Researcher: The target is a tail assembly chaperone from Enterobacterales: MPKITVKEQSAPQPAASQEEKTVLTDSKGRHITLRELDPLEESRIFIAVGAANAANHTYMSGYAFPAAMVESIDDIDYQIPVNQAQIDGRLKHLGREGMLAIREYMIDAMKNAGLGASEDDVEQAAKN

The starting antibody Fv, numbered sequentially along each chain, is: VH: QITLKESGPTLVKPTQTLTLTCTFSGFVLDNLLVSVSWIRQPPGKALEWLASIDADDEKYNNPSLKSRLTVTKDTSKNQVVLTMTNMDPVDTATYYCARTVKHPDGTKSIAIWGQGTLVTVSS VL: DIQMTQSPSSLSTSVGDRVTITCRASQDISNYLAWYQQKPGKAPKLLIYAADILRFGVASRFSGSGSGTDFTFTISSLQPEDVATYFCQQSYDDAFTFGQGTKLEIK

The predicted pose of the binder on its target:
């Protein structure tokens, strides 16, 4: 059985994360690349929006976290936001079309994971 | 997919006016995060920015070429047009149109380039 | 107007070596500097903006540093596909000025 898998170390293997990057296309034809947030990054989003907004679950799930997930819109790159102004600017660039694309993705992702979220919670986030 | 493509004559005689058209797709020029720029490169030499135009029709010209350059746009066709008068053999170059973006930190750079078109100026 | 001076004008080195290219602005341009790679017969490609921010999708061996008047572009470990000409470009004013370029070759 000469099954020798010999190419692993000599070929540049793009990190599996690049093949795993989620890229959405919105109704304007823009390509929106999403990142996965780890728990530390998620916790920092609460700090970025301040205590009043952090207490608002609808704002966090419907706006702040979707905005923080955006890695790029076409050729414009976005870092993890560290303040409210960066979230607001990104929301403005996304607009209605970009936000809808992200919300549709989030609904599909929650359904596929089958974890913790009810249809009502997911649908409420998508409505706004 | 965002693309830009230059079109126009590849041969121009000295003193003639060059007109190049940039046709772009995958975006419209409707917000100030984006502008369209013209850049040229003589064979084997450095890049030289020529002109830019943004969504508000603000126009920026290279000061050393200002009297020779006109940039206009036609939003119905997704086109930007460069006109350069009194061409000379030293103006032989590859001419690029490109998408210039304003990054979130406020800096600008030329993020997506057309393939370029070689324009030769000779008799 | 703002002039950009690159150094060296050409460089020949070996695969795996660290490459350093510098740019000097004729005045303070803060962090308004970008680096481009241009392979023969091709349009330039943006690698780095704001002096030190790597564009997503660009290999991590590329980096930039500096502010004010002195800027550095580094390839941590040269690869065969990095043979190209590299340009800096200022965007501090609306006149976008490029450095003259650095031609990078492999020995």

Modeller: Every structure here, and every gain, loss or lack of change, is computed rather than measured.

Researcher: What does VL p.Arg55Lys, in CDR-L2, do?

Modeller: Predicted binding is sharply reduced, so the starting design remains the template, the best design to date. VL Arg55 only grazes target Asp75 and Asp77. Lysine keeps the charge yet yields no reliable complex, which those faint contacts do not explain.

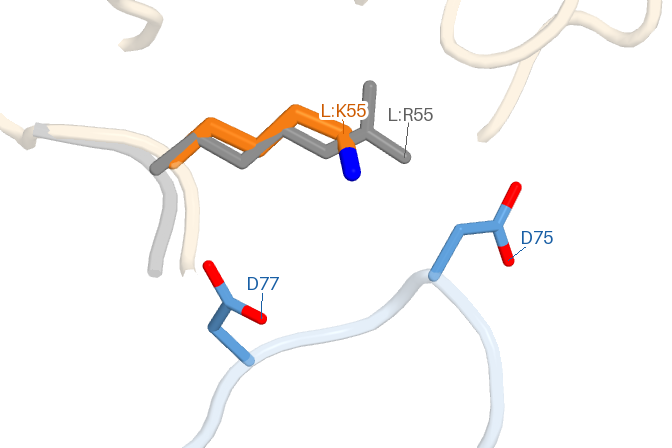
VL p.Arg55Lys is overlaid on the template pose near target Asp75 and Asp77, with the old side chain gray, the new one orange and target residues blue. In every panel, a dashed line is a polar contact in that particular model; a bond that most other predictions lack is treated as absent in the text.

Researcher: And VH p.Arg99Asn, in CDR-H3?

Modeller: It greatly reduces predicted binding. VH Arg99 rests against target Asp75 and forms a salt bridge with it, whereas the variant cannot be placed with confidence. Asparagine is short and neutral, so losing the charge pair is a likely cause.

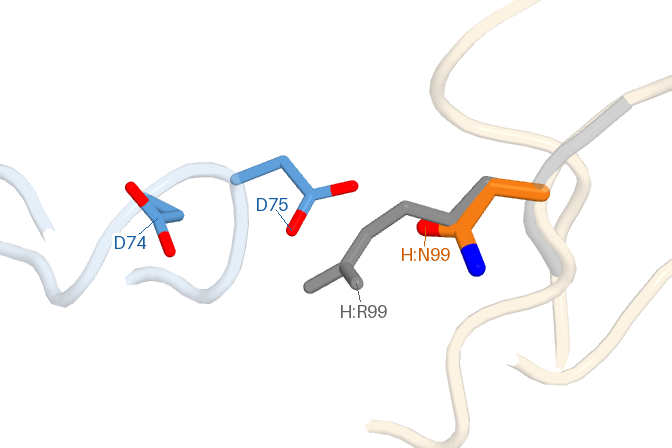
VH p.Arg99Asn is overlaid on the template pose near target Asp74 and Asp75.

Researcher: How does VL p.Arg55Tyr fare?

Modeller: Predicted binding is much reduced, and the binding mode becomes uncertain. A neutral aromatic ring may suit the acidic target Asp75 and Asp77 poorly, though charge cannot be the whole story, since lysine also fares badly on this template.

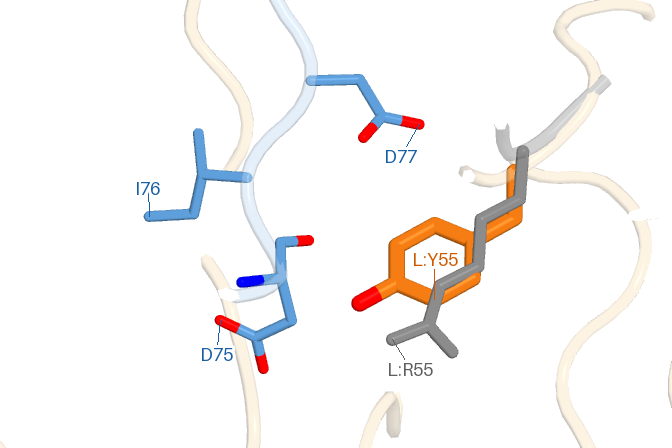
VL p.Arg55Tyr is overlaid on the template pose near target Asp75, Ile76 and Asp77.

Researcher: What about its CDR-L2 neighbour, with VL p.Phe56Trp?

Modeller: Here too, predicted binding is strongly reduced. VL Phe56 lies against target Glu71 and Asp77, with a backbone hydrogen bond to the latter. The larger indole might crowd this spot, but there is no dependable structure to confirm that.

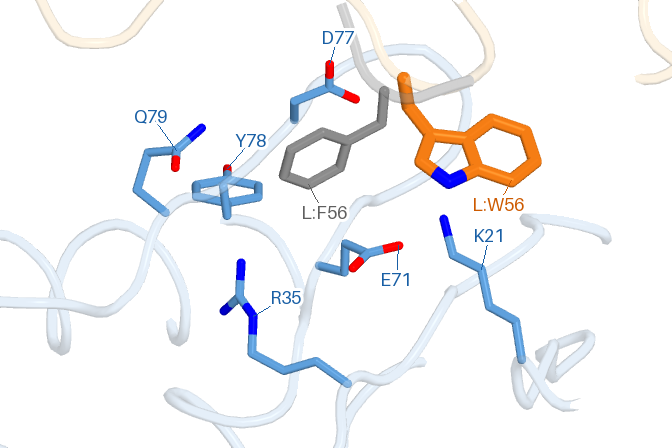
VL p.Phe56Trp is overlaid on the template pose among target residues including Glu71, Asp77 and Tyr78.

Researcher: What happens with VH p.Leu33Ser, in CDR-H1?

Modeller: A large reduction in predicted binding follows. VH Leu33 nestles against target Ile76 and His93, while the serine variant has no convincing placement. A small polar side chain probably cannot replace leucine's hydrophobic packing.

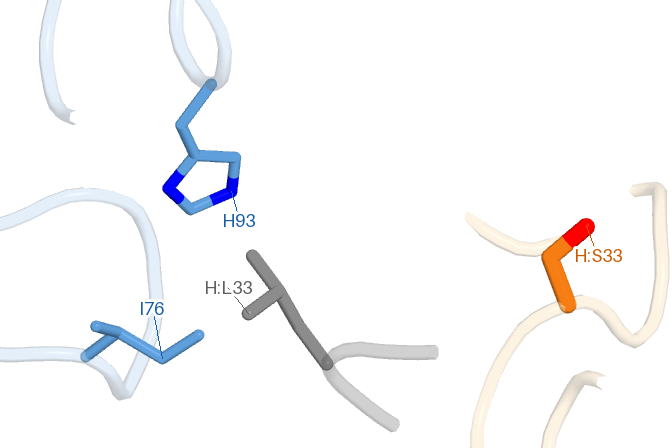
VH p.Leu33Ser is overlaid on the template pose near target Ile76 and His93.

Researcher: And VL p.Phe56Ala?

Modeller: Predicted binding is essentially unchanged, and the template keeps phenylalanine. Alanine gives up the packing against target Glu71 and Asp77 but retains the backbone hydrogen bond to Asp77. That suggests the ring contributes little overall, despite its contacts.

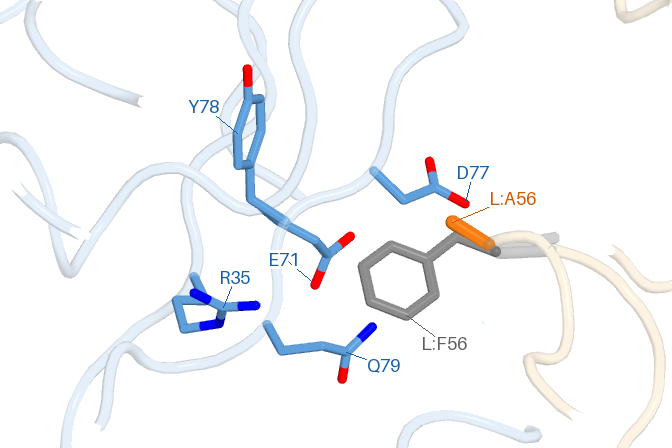
VL p.Phe56Ala is shown with target Arg35, Glu71, Asp77, Tyr78 and Gln79.

Researcher: What is the effect of VH p.Ala111Asn, in CDR-H3?

Modeller: It leaves predicted binding severely reduced. The methyl group of VH Ala111 sits against target Asp75, and no trustworthy complex emerges with asparagine. There may be too little room for a larger polar group beside the aspartate that VH Arg99 engages.

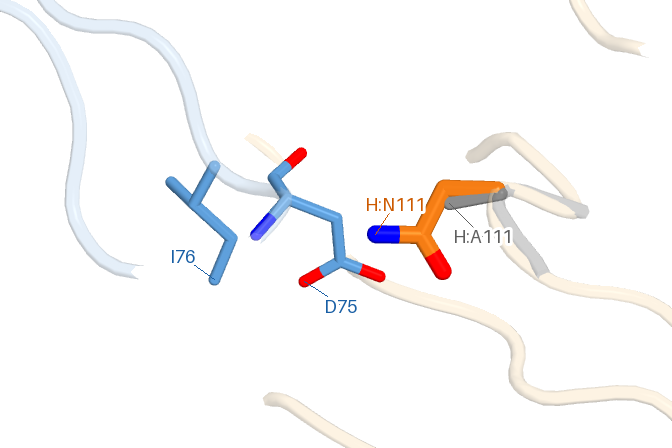
VH p.Ala111Asn is overlaid on the template pose near target Asp75 and Ile76.

Researcher: How about VH p.Arg99Tyr?

Modeller: Predicted binding is greatly reduced, with the antibody's position left in doubt. Tyrosine offers bulk and a hydroxyl but cannot form arginine's salt bridge to target Asp75, which again points to the charge.

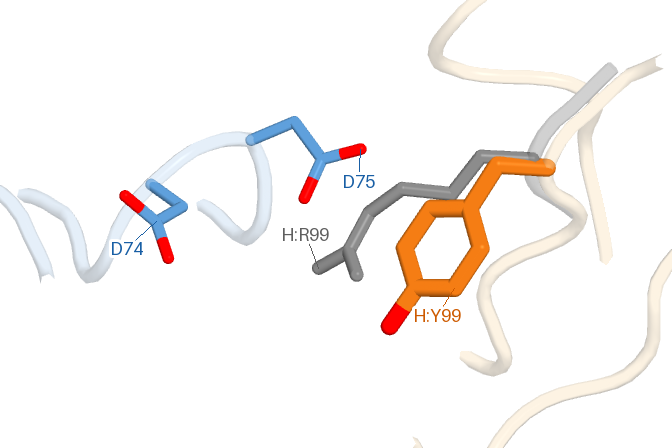
VH p.Arg99Tyr is overlaid on the template pose near target Asp74 and Asp75.

Researcher: What does VH p.Leu32Glu, in CDR-H1, give?

Modeller: Predicted binding is improved, and this variant becomes the template. VH Leu32 has no consistent contact with the target, while glutamate just reaches target Lys92. Opposite charges may help, as may replacing an unused hydrophobic side chain, but the contact is too faint to call a salt bridge.

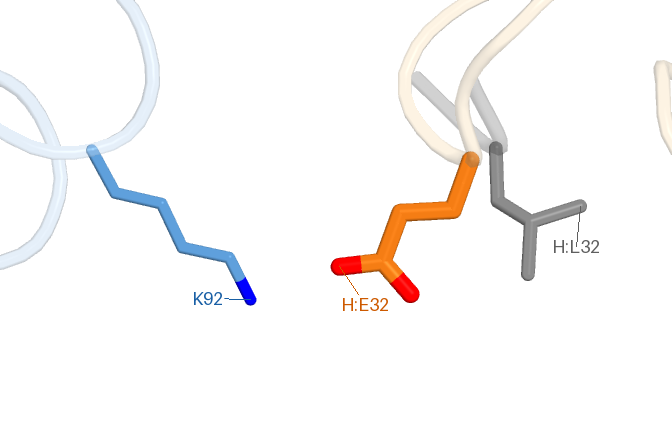
VH p.Leu32Glu is shown with target Lys92.

Researcher: How does VL p.Phe56Trp behave on this template?

Modeller: It reduces predicted binding, so phenylalanine stays. VL Phe56 now lies against target Lys21, Thr33 and Glu71, still with its backbone hydrogen bond to Asp77. Tryptophan keeps all of this and adds a hydrogen bond to target Glu71. The contacts therefore do not explain the loss, though fitting the larger ring may carry a cost.

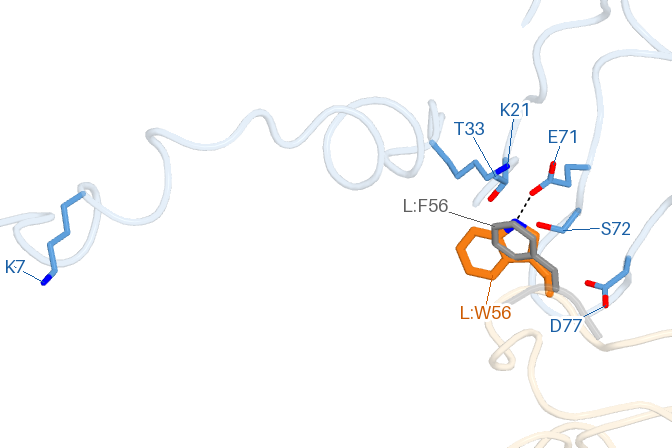
VL p.Phe56Trp is shown among target residues including Lys21, Thr33, Glu71 and Asp77.

Researcher: And VL p.Ile53Leu, in CDR-L2?

Modeller: This improves predicted binding and joins VH Glu32 in the template. VL Ile53 brushes target Gln79, whereas leucine makes no lasting target contact. No new interaction accounts for the gain; moving the side chain's branch away from the backbone may suit the loop.

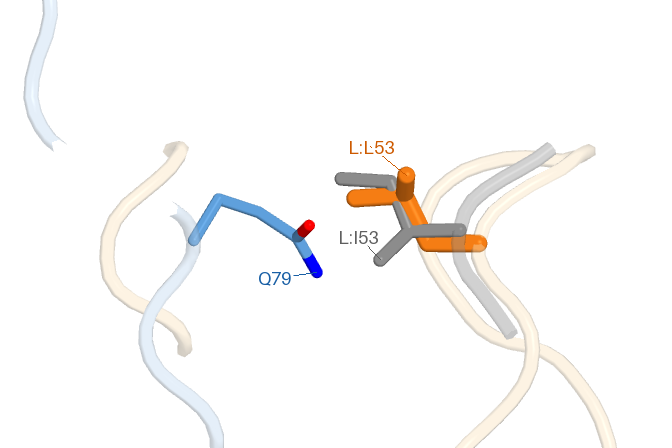
VL p.Ile53Leu is shown with target Gln79.

Researcher: What about VL p.Leu53Val?

Modeller: With valine, predicted binding is reduced. The glancing contact with target Gln79, absent with leucine, returns. Valine and isoleucine both branch at the beta carbon and both rank below leucine, so that shape may be unfavorable here.

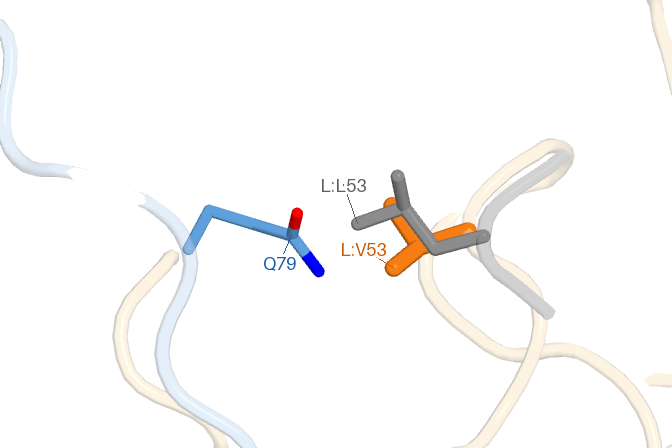
VL p.Leu53Val is shown with target Gln79.

Researcher: And VL p.Leu53Gly?

Modeller: Predicted binding is drastically reduced, and no credible arrangement emerges. Since VL Leu53 has no persistent target contact to lose, its role may be structural: glycine adds flexibility and could unsettle CDR-L2.

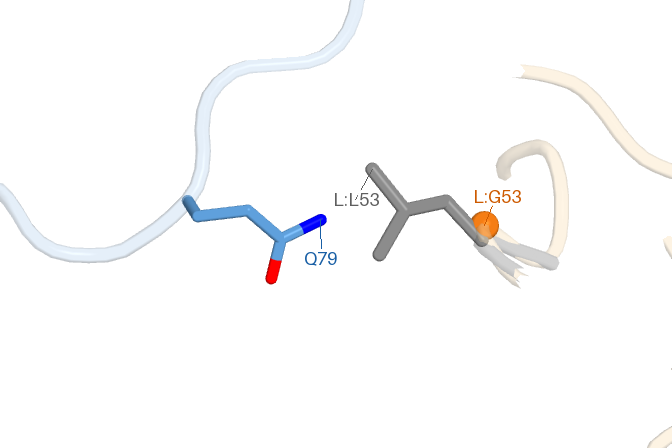
VL p.Leu53Gly is overlaid on the template pose near target Gln79.

Researcher: What comes of VH p.Arg99Val?

Modeller: The result is a steep reduction in predicted binding. The template still pairs VH Arg99 with target Asp75, and the variant has no reliable placement. Valine presumably lacks both the reach and the charge for that pairing.

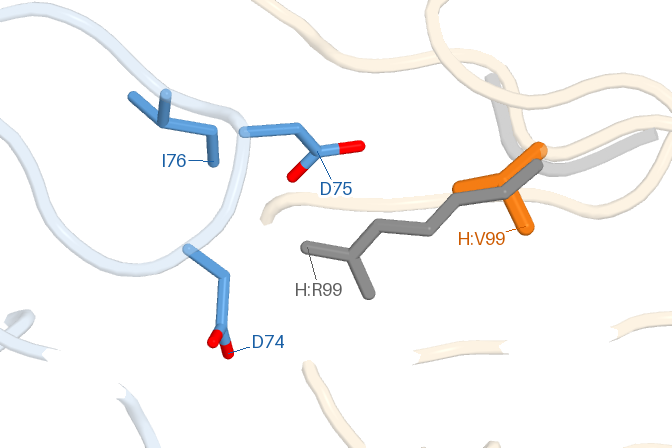
VH p.Arg99Val is overlaid on the template pose near target Asp74, Asp75 and Ile76.

Researcher: How does VH p.Arg99Met compare with the template?

Modeller: Predicted binding is again greatly reduced, and the complex is uncertain. Methionine resembles arginine's long, flexible stem without its charged tip, so packing against target Asp75 seems insufficient without the salt bridge.

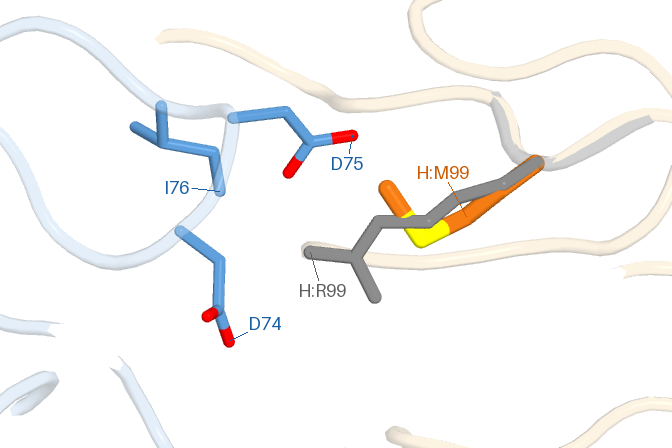
VH p.Arg99Met is overlaid on the template pose near target Asp74, Asp75 and Ile76.

Researcher: What does VH p.Ala111Asn do on the current template?

Modeller: It sharply reduces predicted binding, as before. Alanine still sits against target Asp75, and asparagine again leaves the pose unresolved. The mutations adopted elsewhere apparently do nothing to accommodate it.

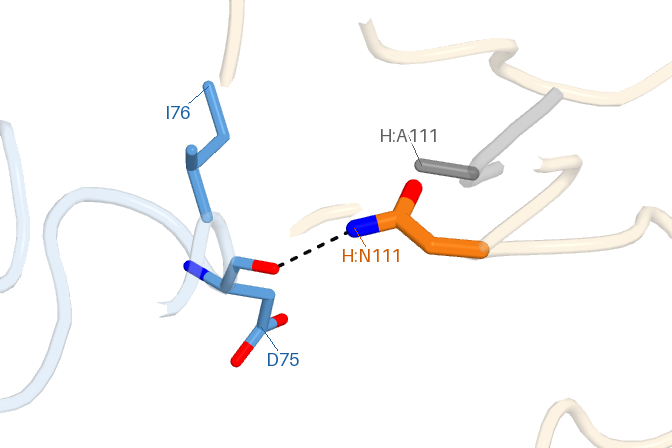
VH p.Ala111Asn is overlaid on the template pose near target Asp75 and Ile76.

Researcher: And VL p.Arg55Lys on the current template?

Modeller: Predicted binding is improved, and the mutation is kept. Where arginine only skims target Asp75 and Asp77, lysine hydrogen bonds to the Asp75 backbone, lies against Asp77 and forms a salt bridge with it. VL Phe56 also gains packing against target Tyr78. The same mutation is strongly disfavored in the starting design, so its benefit appears to depend on VH Glu32, VL Leu53 or both.

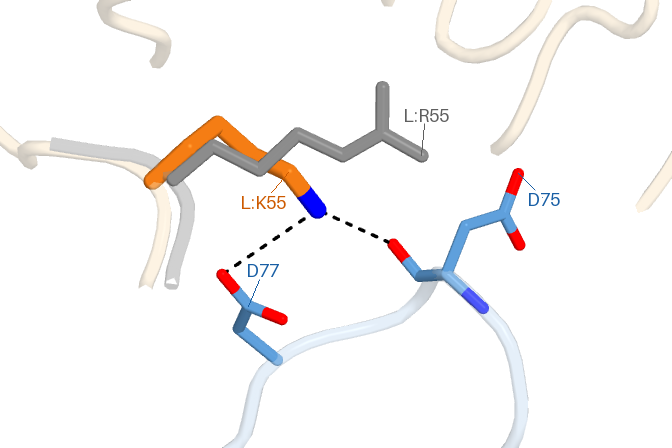
VL p.Arg55Lys is shown with target Asp75 and Asp77.

Researcher: Which design ranks highest overall?

Modeller: The one combining VH p.Leu32Glu, VL p.Ile53Leu and VL p.Arg55Lys, whose predicted binding is greatly improved over the start and whose interface is modelled with confidence. Its sequence is: VH: QITLKESGPTLVKPTQTLTLTCTFSGFVLDNELVSVSWIRQPPGKALEWLASIDADDEKYNNPSLKSRLTVTKDTSKNQVVLTMTNMDPVDTATYYCARTVKHPDGTKSIAIWGQGTLVTVSS VL: DIQMTQSPSSLSTSVGDRVTITCRASQDISNYLAWYQQKPGKAPKLLIYAADLLKFGVASRFSGSGSGTDFTFTISSLQPEDVATYFCQQSYDDAFTFGQGTKLEIK

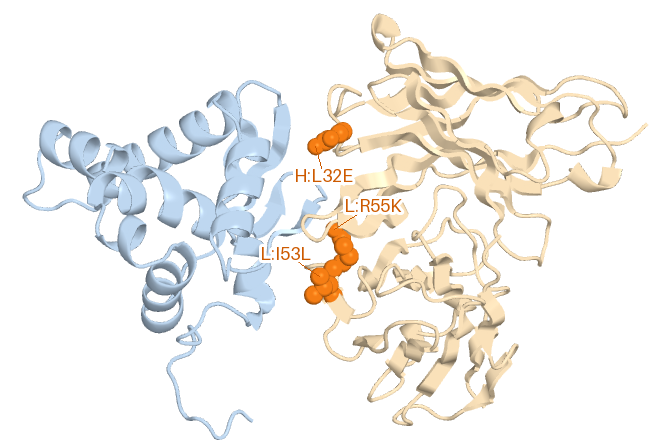
The whole final complex shows the target in pale blue and the binder in pale orange, with side chains that differ from the start as orange spheres.

Researcher: What does this target want from a binder?

Modeller: The predictions favor positive charges and hydrophobic packing along the target stretch from Asp74 to Tyr78. Target Asp75 calls for arginine at VH 99, accompanied by the small VH Ala111. Target Asp77 favors lysine at VL 55 once glutamate is at VH 32, near target Lys92, and leucine is at VL 53. Hydrophobic VH Leu33 covers target Ile76 and His93. Further packing, which no variant tests, comes from VH Val101 and Pro104 on target Ile76, VH Pro104 on target Tyr78, VH Ile112 on target Asp75 and framework VH Ile2 on target Asp74. At VL 56, phenylalanine supplies a backbone hydrogen bond to target Asp77, and alanine serves about equally well in the starting design.

The predictions argue against neutral replacements at VH 99, asparagine at VH 111, serine at VH 33, tryptophan at VL 56, glycine or beta-branched residues at VL 53 and, at least in the starting design, tyrosine at VL 55.